# Designing an antibody Fv against a GntR family regulator

The target is a GntR family transcriptional regulator: MSTQISVDLEAATAPYEQIRSQIASLINLGELVAGSKLPTVRALATDLGVAAGTVARAYKELEAEGLISSRRRAGTIVNELSEPVDAHEDLVAAVDHLWELAAAQHVDAATLKALVARRER

The starting Fv, with each chain numbered sequentially: VH: EVQLVQSGAEVKKPGESLKISCKGSGYTFTDYWIGWVRQMPGKGLEWMGIIYPSNSLIRYSPSFQGQVTISADKSITTAYLQWSSLKASDTAMYYCARSDEDIGPGIFHLWGQGTLVTVSS VL: DIVMTQTPLSSPVTLGQPASISCRSSQSLVEYRGMKFLSWLQQRPGQPPRLLIYEASNRFSGVPDRFSGSGAGTDFTLKISRVEAEDVGVYYCMQDEDLPLTFGGGTKVEIK

Modelled complex:
Amino acid sequence: MSTQISVDLEAATAPYEQIRSQIASLINLGELVAGSKLPTVRALATDLGVAAGTVARAYKELEAEGLISSRRRAGTIVNELSEPVDAHEDLVAAVDHLWELAAAQHVDAATLKALVARRER
Amino acid sequence: EVQLVQSGAEVKKPGESLKISCKGSGYTFTDYWIGWVRQMPGKGLEWMGIIYPSNSLIRYSPSFQGQVTISADKSITTAYLQWSSLKASDTAMYYCARSDEDIGPGIFHLWGQGTLVTVSS
Amino acid sequence: DIVMTQTPLSSPVTLGQPASISCRSSQSLVEYRGMKFLSWLQQRPGQPPRLLIYEASNRFSGVPDRFSGSGAGTDFTLKISRVEAEDVGVYYCMQDEDLPLTFGGGTKVEIK
């Protein structure tokens, strides 16, 4: 978990939103499957070097979104998705191909991300 | 016995460097956060930053970023607070404090005795 | 930064009488599964701070039961049911919802 998430304290996006959005993405893309356990609030806060309340706010919002549930003795668990994970396989494959093209054309990551952002519809 | 023992009082002149220490004993030093707290004469408490000695993860308060250096030496179970060039406004009591993992990484249940730093011409 | 505001700044109290200290945060502090991100510290004259209350209402080990904490959201209270001579000092609230960690300005409890 902690190796799949990072927090940039200098970014404009609040640290709790960075945590929330990254966990939400891992869940929605199937990298965290239903029934997986999340770390405790305090364990994740230690791993990321953030205040415990920052993680608690992220978890509370994920729970409000229906992505996770807190079970009394089982801890915090990833919920079943309303859409199958497979619904995004084509999107993931397209993104992988985009990165392959960027590497072949010597386009660095920052430039590729800027190109994607510029073409937002 | 579990304790944090800080280095002795310091009398310095503006522009001098200083490194004060906080030695943890009686526990596994690398399992806990060490925080630094400033108390200016007659004033309240200010959080300066925190270090997790296991991986040297450091977080600074924005007010102290670039003003001090926090570090640790695991081999002698000691955390440090360091100035490259002291100012008269650095005159204060400085505490180190340990965060209990079971209660939370931002909850300081164990405090050093304090190091008085006096900076005057 | 979350600003923590304590009132009163000074609380002179007759020995054996109650004291009540208020702490207000500049934004609502999260509550999640009973966790609250507010602590109370005591600093006796000439001593380092010590932890009294964590998670708004939980007394730390060795803290007498005359100390109690309560509150949620933006408003938190520390109460001392019967002030004793050893309770003289400055009391601070602290939040651990966001970095930087921040303290209230302190409340001095003294015997009148």

All structures and effects on binding here come from comparing computed models, and none is measured.

## 1. VL Y32H

Does VL Y32H hurt or help binding? It is predicted to hurt, so the starting design remains the running best. In CDR-L1, Tyr32 lies against target Val41, Ala56, Tyr59 and Lys60 and hydrogen-bonds to Glu63 and Ser70. Histidine touches only Ala56 and Tyr59, probably because it lacks tyrosine's reach and hydroxyl.

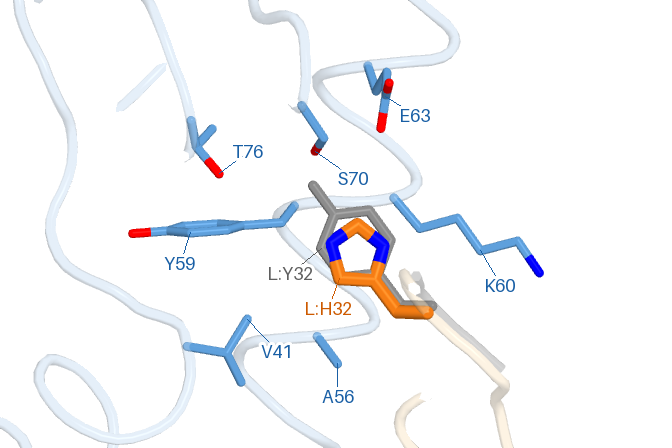
VL Y32H, old side chain gray and new orange, with target residues including Tyr59, Glu63 and Ser70 in blue. These views use one predicted model apiece and draw its polar contacts as dashes; the description keeps to bonds found in a majority of the models.

## 2. VH R59N

Suppose VH R59N is introduced: what happens to binding? It probably weakens, and the mutant is dropped. Arg59 in CDR-H2 rests on target Leu9 and Gly49 and hydrogen-bonds to the backbone of Leu48 and Gly49. Asparagine keeps only the Gly49 bond, suggesting that this site suits arginine's long, flexible hydrogen-bond donor.

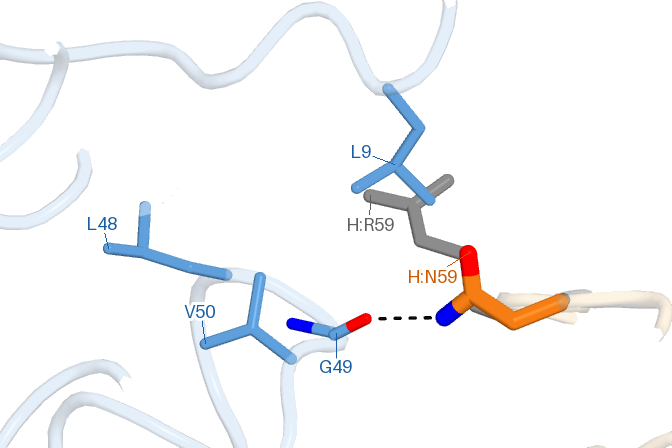
VH R59N with target Leu9, Leu48 and Gly49.

## 3. VL R33E

Is binding better after VL R33E, or not? Predicted binding is about the same, so the running best stands. Either side chain at this CDR-L1 position touches and hydrogen-bonds to target Ser70. Glutamate also brings a like charge near target Glu63, apparently at little net cost.

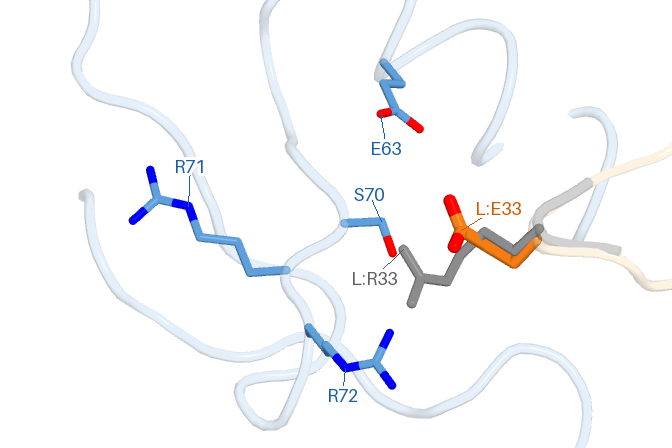
VL R33E with target Glu63, Ser70 and Arg71.

## 4. VL F37L + D96F

Does VL F37L + D96F help or hurt? It hurts predicted binding badly and is discarded. Phe37 in CDR-L1 covers target Ala52, Gly53 and Ala56, while Asp96 in CDR-L3 bonds backbone to backbone with Ala52 and Gly53. The mutant cannot be placed reliably on the target. These small helix residues may need a close fit, though either substitution could be responsible.

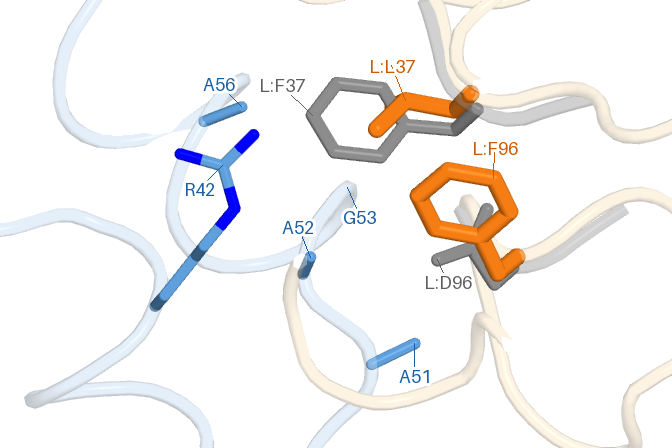
VL F37L + D96F with target Ala52, Gly53 and Ala56.

## 5. VL E31R + R33W

What happens if VL E31R + R33W is introduced? Binding likely becomes far weaker, and neither substitution is kept. Originally, the backbone of VL Glu31 bonds to target Lys60, and VL Arg33 bonds to target Ser70. The mutant yields no trustworthy complex. Added positive charge near target Lys60, or a bulky ring beside Ser70, might be the cause.

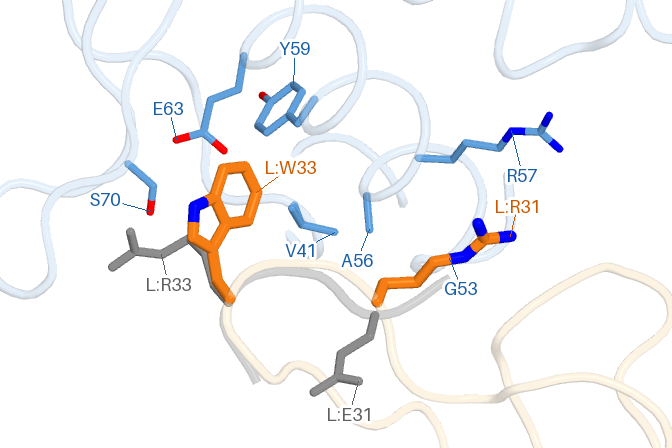
VL E31R + R33W with target Arg57, Glu63 and Ser70.

## 6. VL Y32K

Is binding better with VL Y32K? No, it is predicted to be far worse, so tyrosine stays. Its packing and its bonds to target Glu63 and Ser70 give way to an uncertain binding arrangement. Lysine could in principle pair with Glu63, but it has no ring to lay against target Val41, Ala56 and Tyr59, and Lys60 may repel it.

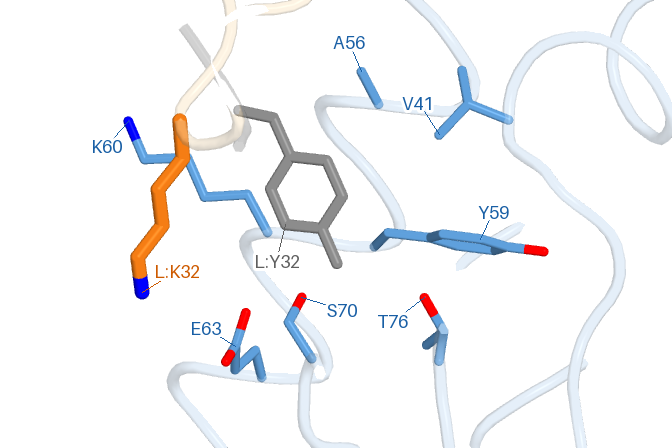
VL Y32K with target Tyr59, Lys60 and Glu63.

## 7. VL E97L

Does VL E97L hurt or help? It hurts greatly in the model and is set aside. Glu97 in CDR-L3 touches target Gly53, bonds through its backbone to Thr54 and forms a salt bridge with Arg57. With leucine, no dependable complex emerges. Leucine has the same backbone groups, so the missing charge is the likelier explanation.

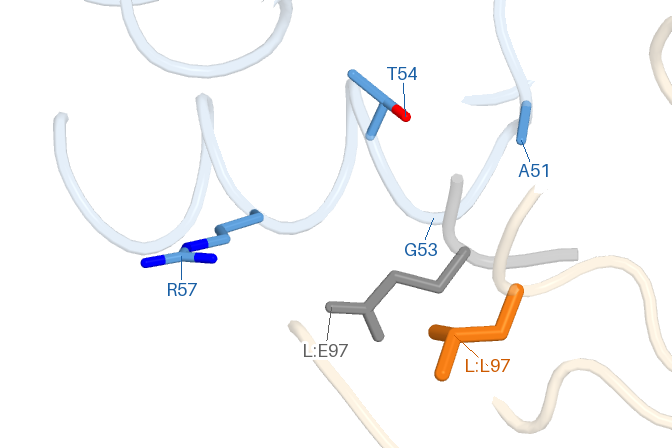
VL E97L with target Gly53, Thr54 and Arg57.

## 8. VL Y32L + D98Y

Suppose the binder carries VL Y32L + D98Y: how does binding change? It probably weakens, and the pair is dropped. VL Leu32 still meets target Ala56, Tyr59 and Lys60, but loses Val41 and the bonds to Glu63 and Ser70. In CDR-L3, Tyr98 bonds to target Arg57 where aspartate bonds to Thr54. VL Arg33 gains a bond to target Thr76. The cost cannot be assigned to either substitution alone.

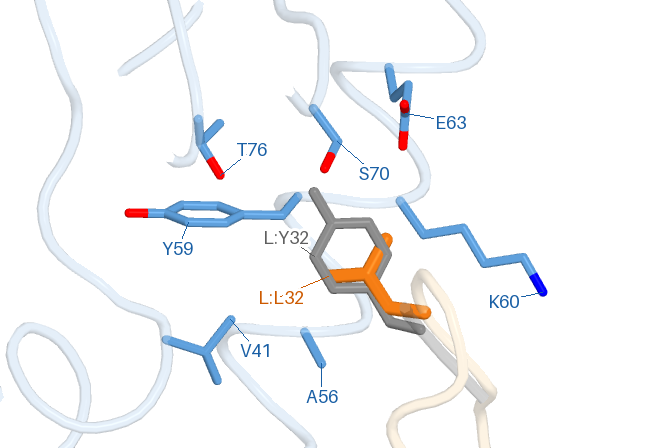
VL Y32L with target Ala56, Tyr59 and Lys60.

## 9. VL D96L

Is binding better after VL D96L, or not? It is computed to be much the same, and aspartate is retained. Leucine keeps the backbone bond to target Gly53 but loses that to Ala52. Target Arg42 gives up its links to VH Ile103 and VL Glu55 and bonds to the backbone of VH Glu101. VL position 96 works here through its main chain, which may explain the tolerance.

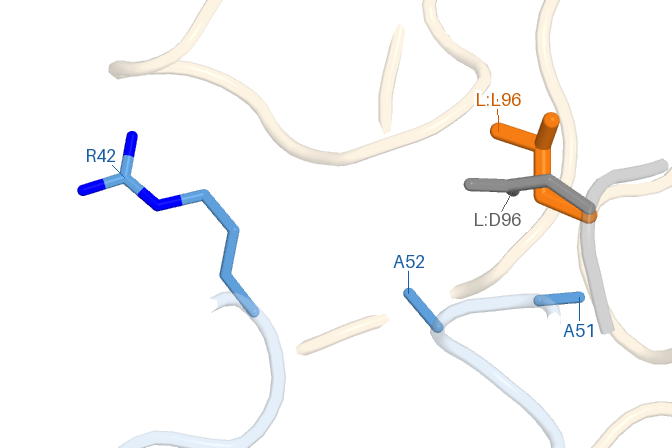
VL D96L with target Arg42, Ala51 and Ala52.

## 10. VH L57S

Does VH L57S help or hurt? Neither, by prediction, so the running best is unchanged. Leu57 in CDR-H2 leans on target Gly49, whereas serine makes no lasting contact. VH Trp33 also loses its hydrogen bond to target Thr46. These interactions appear to contribute little.

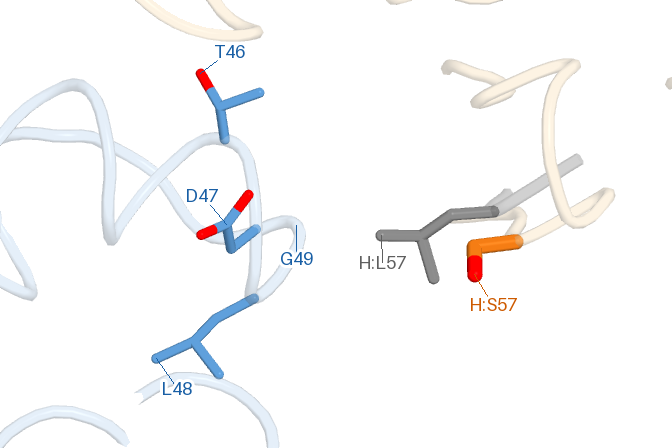
VH L57S with target Thr46 and Gly49.

## 11. VH L57W + VL E97R

What would VH L57W + VL E97R do to binding? It would likely weaken sharply, so neither is carried forward. The original residues contact target Gly49 and Arg57, respectively, but the mutant's placement is too uncertain to read. Arginine at VL position 97 could repel target Arg57, in keeping with mutant 7, although the tryptophan may also interfere.

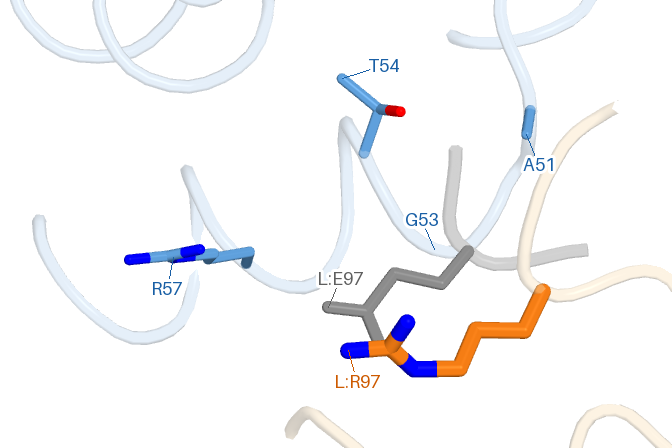
VL E97R with target Thr54 and Arg57.

## 12. VH I103L

Is binding better with VH I103L? Yes, it is predicted to be better, and this mutant becomes the running best. In CDR-H3, leucine preserves isoleucine's backbone bond to target Arg42 and also packs against that residue. Moving the branch farther from the backbone may let it fit along arginine's hydrocarbon stem.

The neighbors shift too. VL Glu55 now packs against target Arg42 and VH Pro105 against Thr46, while the VH Trp33 bond moves to Thr46's backbone. VH Tyr52 and Leu57 lose touch with target Thr46 and Gly49.

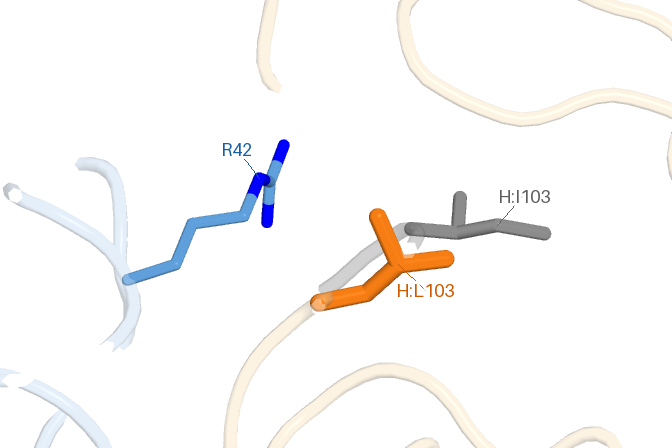
VH I103L with target Arg42.

## 13. VH P105L

Does adding VH P105L hurt or help? It is expected to hurt, so proline stays. Pro105 in CDR-H3 sits on target Ala45, Thr46 and Gly49, while leucine moves to Val50 and Ala51. Some earlier contacts return, but VH Leu103 and VL Glu55 stop packing against target Arg42, and VH Trp33 loses its Thr46 bond. Proline's rigidity may hold the loop in a useful shape.

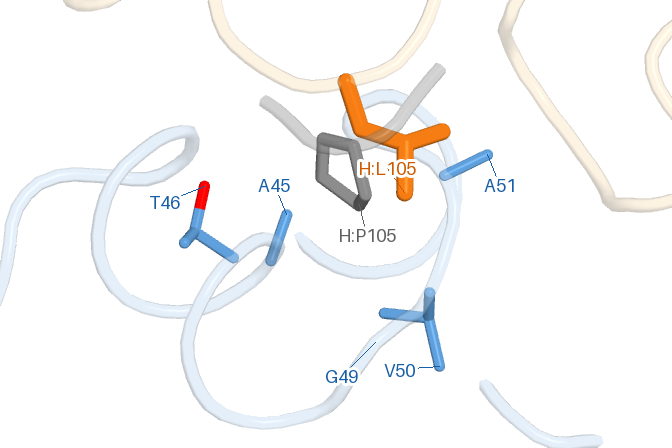
VH P105L with target Ala45, Thr46, Val50 and Ala51.

## 14. VL V30Q + F37Y

Suppose VL V30Q + F37Y enters CDR-L1: what follows? Binding probably becomes much weaker, and the pair is rejected. VL Gln30 trades valine's contact with target Gly53 for Arg57 packing and a Lys60 bond. VL Tyr37 keeps phenylalanine's partners and adds target Arg42. Meanwhile, VL Glu31 loses its bond to target Lys60, and VL Met35 leaves target Val41. This mix of gains and losses does not readily explain so large a drop.

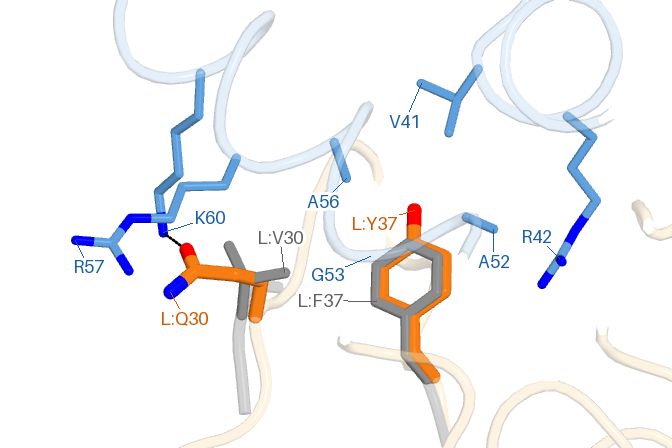
VL V30Q + F37Y with target Arg42, Gly53, Arg57 and Lys60.

## 15. VL R33E + E97D

Is binding better after VL R33E + E97D, or not? Better, the model says, and both join VH I103L in the running best. VL Glu33 exchanges arginine's bond to the target Arg71 backbone for a bond to Ser70, despite nearby Glu63. VL Asp97 keeps the target Thr54 bonds and Arg57 salt bridge with a shorter side chain, and VL Phe37 gains contact with target Arg42. R33E alone is neutral in mutant 3, which hints at a role for E97D, but the backgrounds differ and the credit stays with the pair.

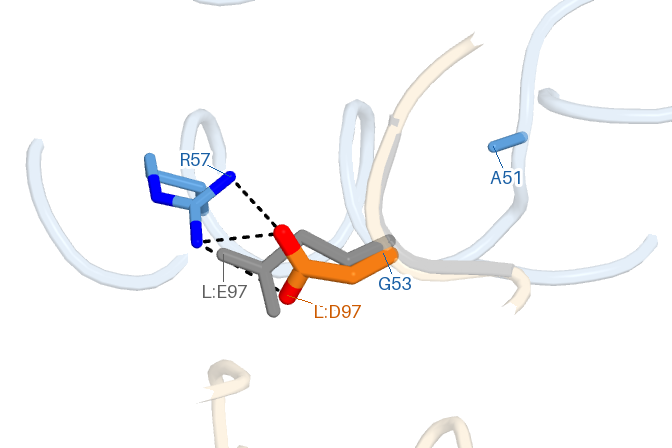
VL E97D with target Ala51, Gly53 and Arg57.

## 16. VH R59W

Does VH R59W help or hurt? It severely hurts predicted binding, so arginine stays. Tryptophan still touches target Leu9 and bonds to the backbone of Leu48 and Gly49. The bond to the target Val7 backbone disappears, as does the contact between VL Phe37 and target Arg42. These losses seem modest for the effect, so arginine's charge and flexibility may matter too.

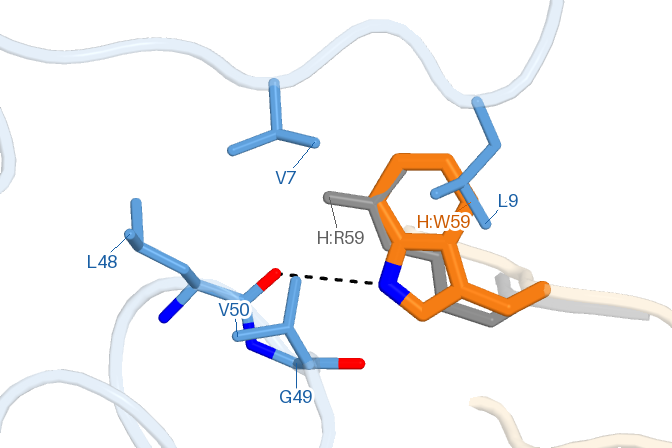
VH R59W with target Val7, Leu9, Leu48 and Gly49.

## The final design and what the target favors

The overall best is mutant 15, carrying VH I103L and VL R33E + E97D, and it is predicted to bind far better than the start.

Its sequence: VH: EVQLVQSGAEVKKPGESLKISCKGSGYTFTDYWIGWVRQMPGKGLEWMGIIYPSNSLIRYSPSFQGQVTISADKSITTAYLQWSSLKASDTAMYYCARSDEDLGPGIFHLWGQGTLVTVSS VL: DIVMTQTPLSSPVTLGQPASISCRSSQSLVEYEGMKFLSWLQQRPGQPPRLLIYEASNRFSGVPDRFSGSGAGTDFTLKISRVEAEDVGVYYCMQDDDLPLTFGGGTKVEIK

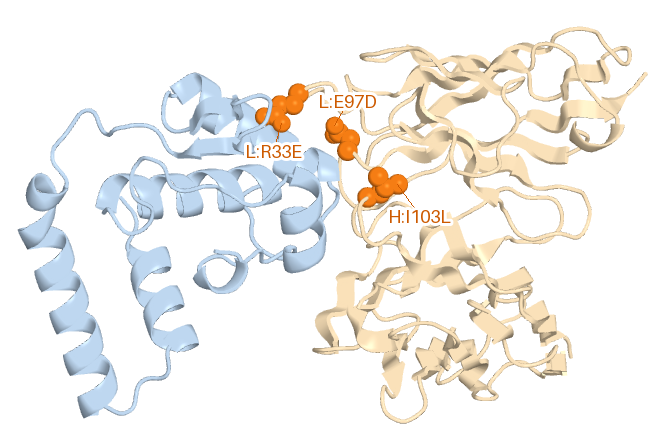
The final complex, with the target pale blue, the binder pale orange and side chains changed from the start as orange spheres.

The predictions favor tyrosine at VL 32, packing against the target's helices while reaching Glu63 and Ser70. They also favor an acid at VL 97 facing target Arg57, and arginine at VH 59 bonding to the target backbone around Leu48 and Gly49. In CDR-H3, Leu103 and Pro105 suit the helix bearing target Arg42 and Thr46. Phenylalanine at VL 37 and the choice of aspartate at VL 97 have support only from paired substitutions.

VH 57 tolerates serine, VL 33 glutamate and VL 96 leucine, although each pair placing a bulky aromatic at one of these sites fares badly. The models argue against replacing VL Tyr32, VH Arg59 or VH Pro105, and against removing or reversing the negative charge at VL 97.